User: The target is the NIF system FeS cluster assembly NifU C-terminal domain-containing protein from Campylobacterota.

Target sequence: MENQTTQNKTASFKELPFEEKWNAIEKAIDEGIRQFLVMDGGNLEIIDIKENGDFIDVYIRYMGACVGCASATTGTLFGIEHTLRERLGEQNIRVLPI

Starting minibinder: NPLSRAELLRELRRFLQNEPHREFFEAMVEGYRQGVESGRISPEEFERSFRSAFMRRMARVARFVLENQ

Predicted complex (target, then binder):
Amino acid sequence: MENQTTQNKTASFKELPFEEKWNAIEKAIDEGIRQFLVMDGGNLEIIDIKENGDFIDVYIRYMGACVGCASATTGTLFGIEHTLRERLGEQNIRVLPI
Amino acid sequence: NPLSRAELLRELRRFLQNEPHREFFEAMVEGYRQGVESGRISPEEFERSFRSAFMRRMARVARFVLENQ
Repeated sequence: MENQTTQNKTASFKELPFEEKWNAIEKAIDEGIRQFLVMDGGNLEIIDIKENGDFIDVYIRYMGACVGCASATTGTLFGIEHTLRERLGEQNIRVLPI
Repeated sequence: NPLSRAELLRELRRFLQNEPHREFFEAMVEGYRQGVESGRISPEEFERSFRSAFMRRMARVARFVLENQ
């Protein structure tokens, strides 16, 4: 009688509802990435998450002293993407700065 | 006051005693490799993309690892 409200216990990242995907990505950023961005004088925020075919596109905005610097964003972008893929077990994550 | 090679290696070793730091350094190396191999960033641009002296030193080590594998 309770099939409606009981939530998944061990769902893979890709199977999570949108809000839970967002929370999982935020947690991965908080634990694996943010301190290093802060050490370098910046930060980021998640703007949106969209599913596009097999991909999960994570749109971010950089914040801090060098907002919009192409070199700064390129230097950290690949590291962020790698960390999310590893921590969440999902290789189809793409990180897109806006 | 630039660090000697020995001082830099000691600083790196201390940094890498922490597991999240090792994870981050590995991500830095992998991200650097992908950026350079794709032609989107030169090795010099990678090092300059970091603002703090500490992060620039880590980027230099990452470049050294890739260039001397």

Every structure and shift in binding here comes from prediction, not measurement.

The first step is F50L, at a binder loop residue resting against target D40. What happens?

Model: Predicted affinity is lower, so the starting design remains the incumbent. The variant cannot be placed reliably on the target. Leucine may lack the broad aromatic face this spot favors.

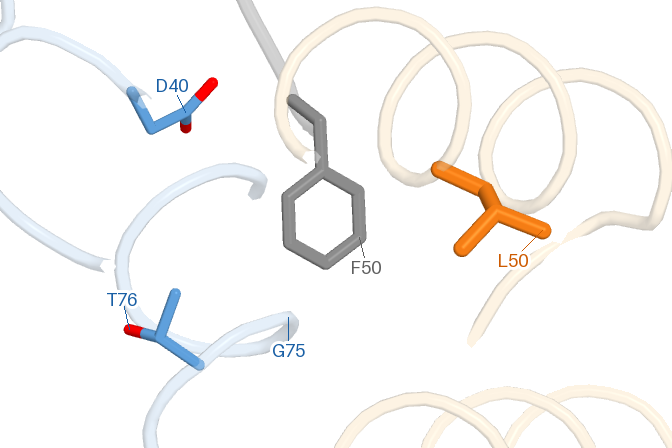
F50L laid onto the earlier pose, with the old side chain gray, the new one orange, and target D40, G75 and T76 blue. These views use one predicted model apiece and draw its polar contacts as dashes; the text goes by what most predictions agree on, which may be fewer bonds.

User: What about E23N with R51V? Binder E23 forms a salt bridge with target R87, while R51 touches target A65 and hydrogen-bonds through its backbone to D40.

Model: The pair is predicted to impair binding and is dropped. No dependable pose emerges. Asparagine gives up the charge pairing, and branched valine may strain the loop; either could be responsible.

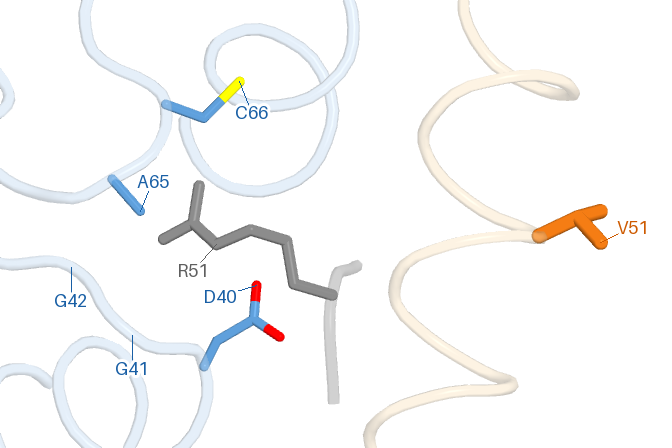
R51V laid onto the earlier pose, near target D40 and A65.

User: Next come P20N, A27Y and R40F. In the binder's second helix, P20 grazes target Q35 and F36, and A27 meets G79 and H82. Loop residue R40 lies against target F78.

Model: The modelled interaction gets weaker, and the incumbent stays. The variant's placement is uncertain. Tyrosine may be too bulky where alanine approaches a target glycine, though it is not tested alone.

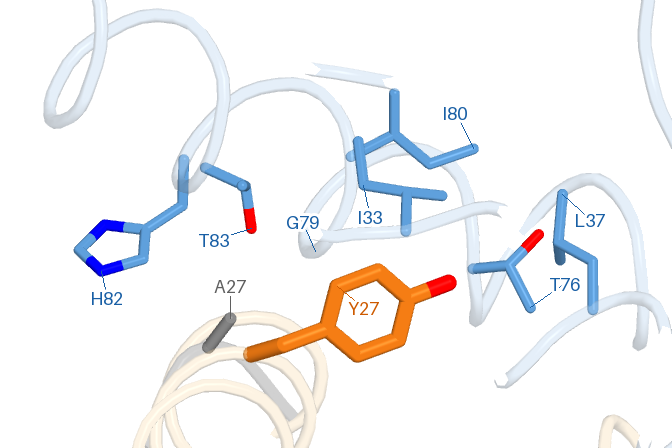
A27Y among target G79, H82 and T83.

User: And P20L, Q34R and F50Y? Binder P20 skims target Q35 and F36, Q34 brushes F78, and F50 rests on D40.

Model: This brings a large predicted gain, and all three enter the incumbent. L20 settles against target F36, which binder F15 stops touching. R34 lies along target F78 and forms a salt bridge with E81, despite the like charge of R85 nearby. Y50 keeps a ring against target D40. Added hydrophobic contact and charge pairing plausibly help, but their shares cannot be separated.

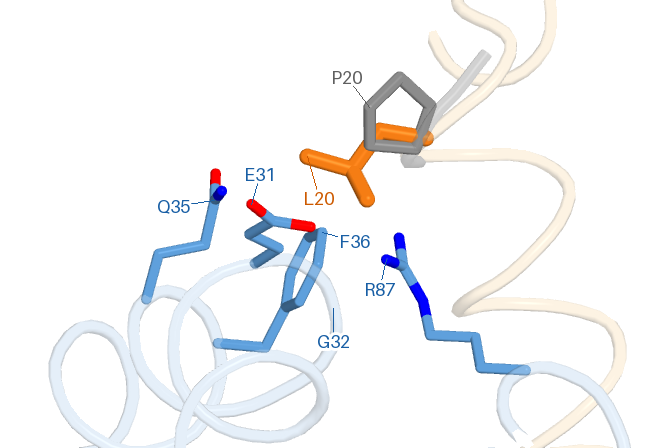
P20L beside target Q35 and F36.

User: What does S52V do? This binder loop serine hydrogen-bonds to target D40 through both backbone and side chain.

Model: The variant is expected to be a much weaker binder and is discarded. It has no trustworthy pose. Valine lacks the hydroxyl that probably helps secure the loop to the target's carboxylate.

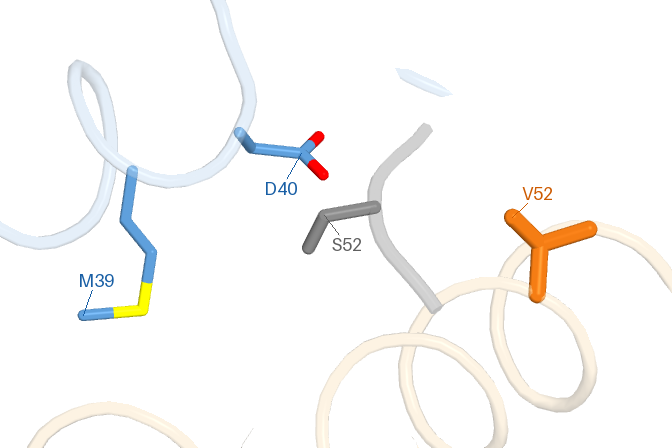
S52V laid onto the earlier pose, by target M39 and D40.

User: How about F24W, G31N and E45Q? Binder F24 presses on target F36, G31 lightly meets G75, F78 and G79, and E45 just reaches S71.

Model: Predicted affinity is far lower, so none is kept. With no reliable arrangement to inspect, one guess is that larger side chains at binder positions 24 and 31 crowd the target's helices.

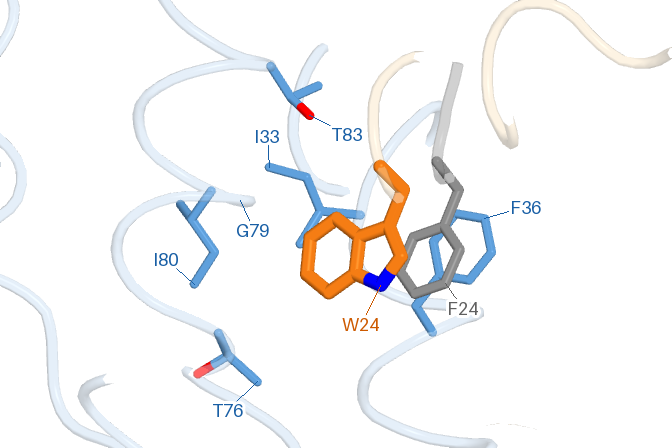
F24W near target I33, F36 and I80.

User: Suppose S52A comes with F54I. Binder S52 bonds to target D40, and F54, in the fourth helix, leans on target M39.

Model: That is a large predicted loss, leaving the incumbent in place. The complex is too uncertain to read. A hydroxyl and an aromatic ring disappear together, and either might matter.

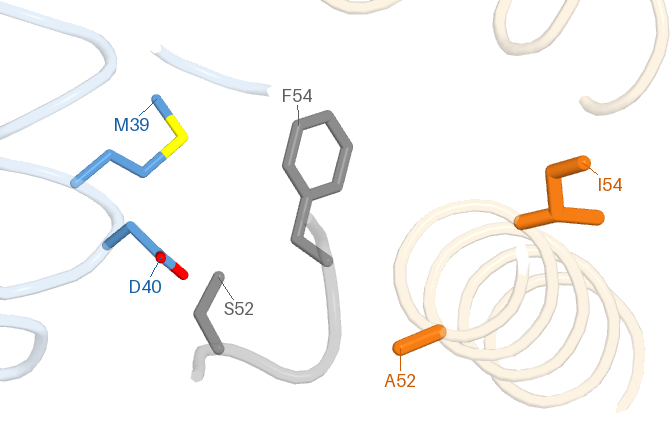
S52A and F54I laid onto the earlier pose, by target M39 and D40.

User: And S52A alone, at that same contact with target D40?

Model: It too is predicted to impair binding severely and is dropped, again without a dependable pose. Since both small alanine and larger valine fare badly, the missing hydroxyl is a likelier cause than size.

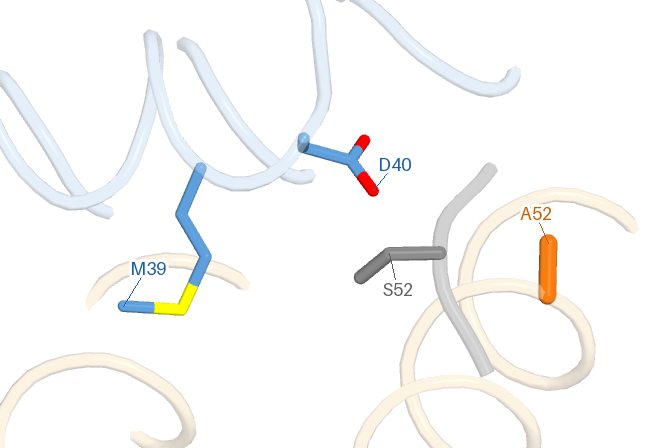
S52A laid onto the earlier pose, facing target M39 and D40.

User: What of E23W with R51W? Binder E23 pairs with target R87, and R51 contacts target D40 and A65.

Model: The modelled interaction gets much weaker, and the incumbent holds. No convincing placement is found. Losing the salt bridge, or fitting bulky rings into these sites, could explain it.

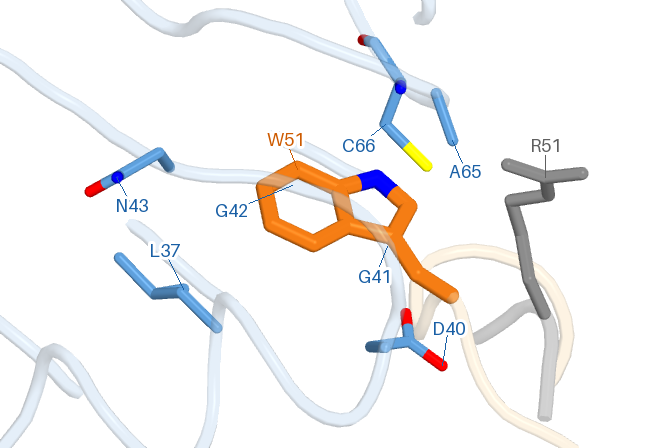
R51W laid onto the earlier pose, near target D40, A65 and C66.

User: Take E30T, S49M and R51M. Binder E30 touches target H82, S49 in the third helix touches A72, and R51 meets D40 and A65.

Model: The result is a predicted loss, so these are set aside. T30 still meets target H82, and M49 spreads across S71, A72 and G75. M51 keeps the backbone bond and rests on target D40, but leaves A65. Broader contact at binder position 49 apparently fails to offset what the set costs.

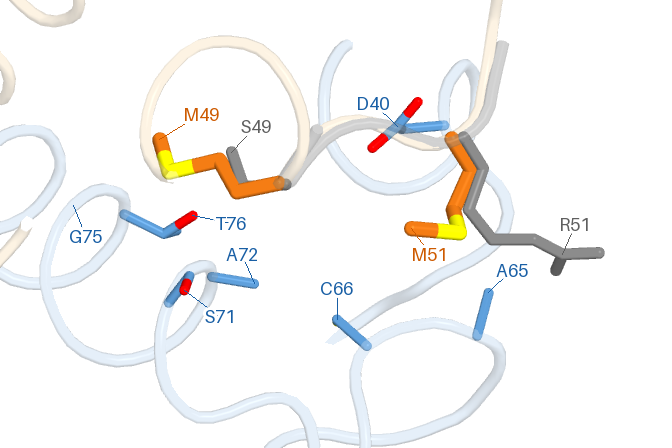
S49M and R51M with target D40, A65, S71 and A72.

User: How do E30A and I41M fare? Binder E30 lies against target H82, and loop residue I41 against target S71.

Model: Predicted affinity is higher, making this the incumbent. A30 retains target H82, and M41 reaches T74 and G75, while binder F46 loses G75. Alanine may be enough beside the histidine, or flexible methionine may fit the neighboring helix better.

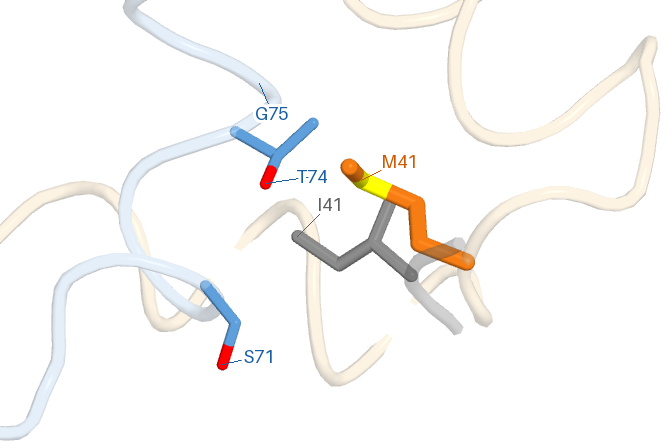
I41M near target S71, T74 and G75.

User: Next are E23V and R57L. Binder E23 has its salt bridge to target R87, while R57, in the fourth helix, has no lasting target contact.

Model: A much weaker binder is expected, and neither change stays. V23 only grazes target T83, and L57 remains off the interface. The lost salt bridge is the likelier cause, though it is not isolated.

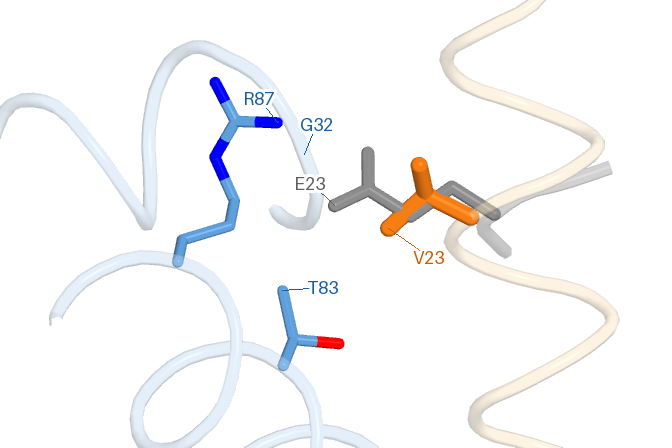
E23V with target G32, T83 and R87.

User: What about A62V, also in the binder's fourth helix and without steady target contact?

Model: It is predicted to improve binding and joins the incumbent. V62 makes no steady contact either. Elsewhere, binder S52 gains target M39 and F54 gains F36, while binder M41 loses G75 and M55 loses M39. Valine may shift the helix's packing, but the contacts give no direct explanation.

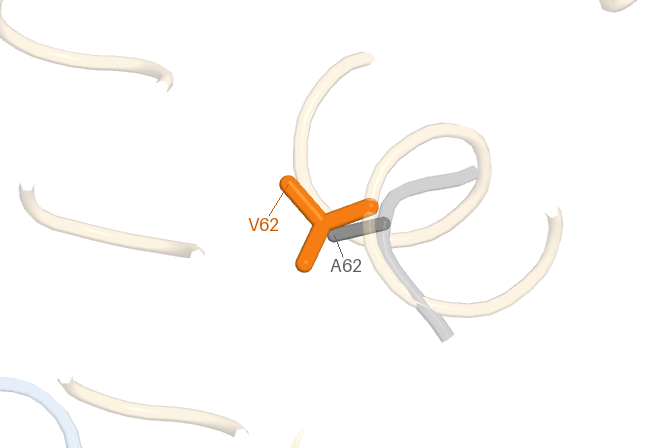
A62V, with no target residue close enough to draw.

User: And A30E with R34Q, restoring two starting residues? Binder A30 touches target H82, while R34 lies on F78 and pairs with E81.

Model: The predicted loss is large, so A30 and R34 remain. The contacts with target H82 and F78 persist, but the salt bridge goes. Binder F54 and M55 leave target F36, and M55 replaces S52 against M39. This suggests the charge pair matters, although the returning glutamate may also contribute.

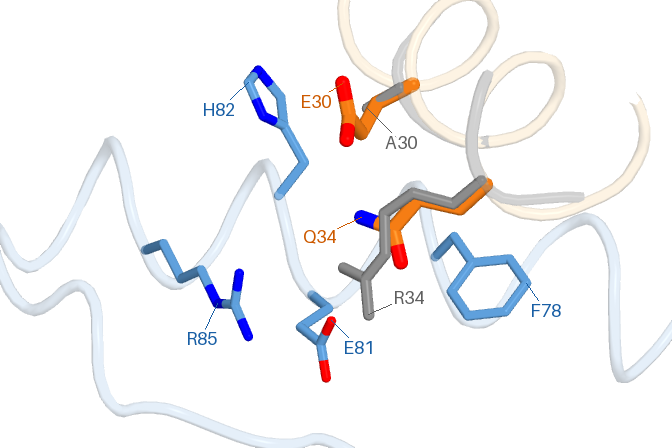
R34Q and A30E opposite target F78, E81, H82 and R85.

User: What follows from H21M and E23K? Binder H21, in the second helix, sits against target F36, and E23 pairs with R87.

Model: Predicted affinity is much lower, and the incumbent is unchanged. Neither new residue holds a target contact. Lysine probably repels target R87, and losing the histidine's contact may add to the cost.

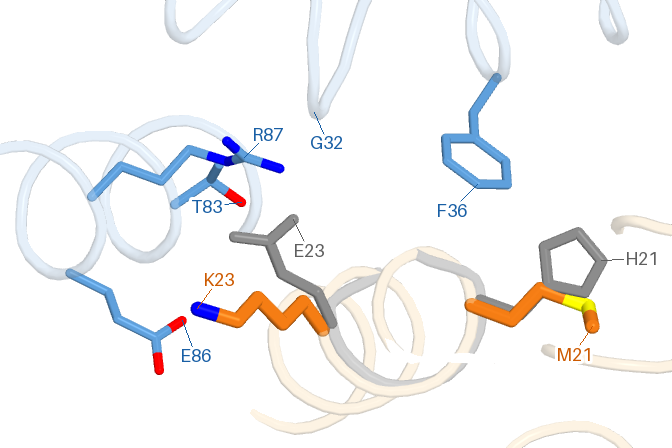
E23K and H21M near target F36, E86 and R87.

User: How about A30I with E45M? Binder A30 meets target H82, and E45 skims S71.

Model: The modelled interaction gets far weaker, so both are dropped. I30 keeps target H82, and M45 brushes S71 and A72. Binder E26 now hydrogen-bonds to target H82 and F15 regains F36, but binder F54 and M55 lose F36, and S52 loses M39. Bulkier isoleucine may tilt the binder, though the two changes are not separated.

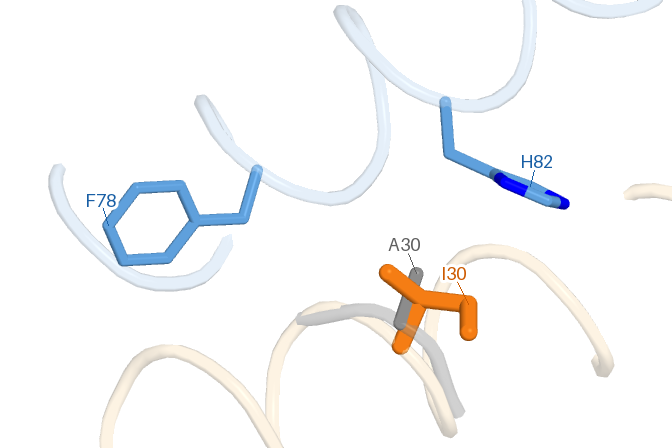
A30I beside target F78 and H82.

User: Which design comes out best, and what does this target want?

Model: The best carries P20L, E30A, Q34R, I41M, F50Y and A62V, and is expected to be a much stronger binder than the start.

Final sequence: NPLSRAELLRELRRFLQNELHREFFEAMVAGYRRGVESGRMSPEEFERSYRSAFMRRMARVVRFVLENQ

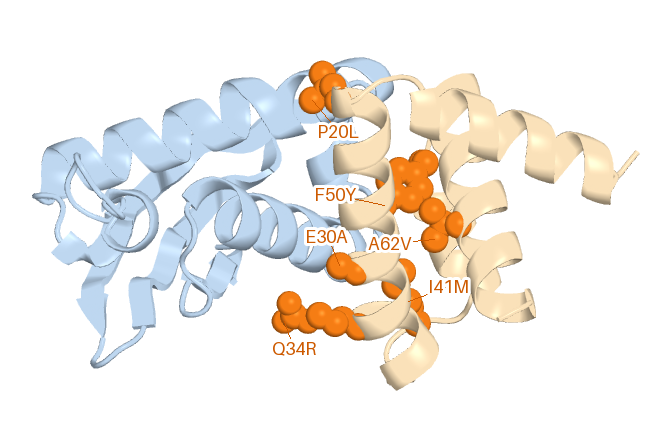
The final complex, with the target pale blue, the binder pale orange, and side chains that differ from the start as orange spheres.

The predictions favor a largely hydrophobic cluster around target F36, supplied by binder L20, H21, F24, F54 and M55. They favor an acid at binder position 23 for target R87, and arginine at 34 for target F78 and E81. Target D40 is best served by serine at binder position 52, backbone hydrogen bonds from 51 and 52, and probably an aromatic residue at 50. Alanines at binder positions 27 and 30 appear to suit target G79 and H82, while binder R40 covers T74 and F78.

The clearest thing to avoid is removing the binder's S52 hydroxyl. Combined changes also argue against giving up either salt bridge or adding bulk at binder positions 24, 27, 30 and 31.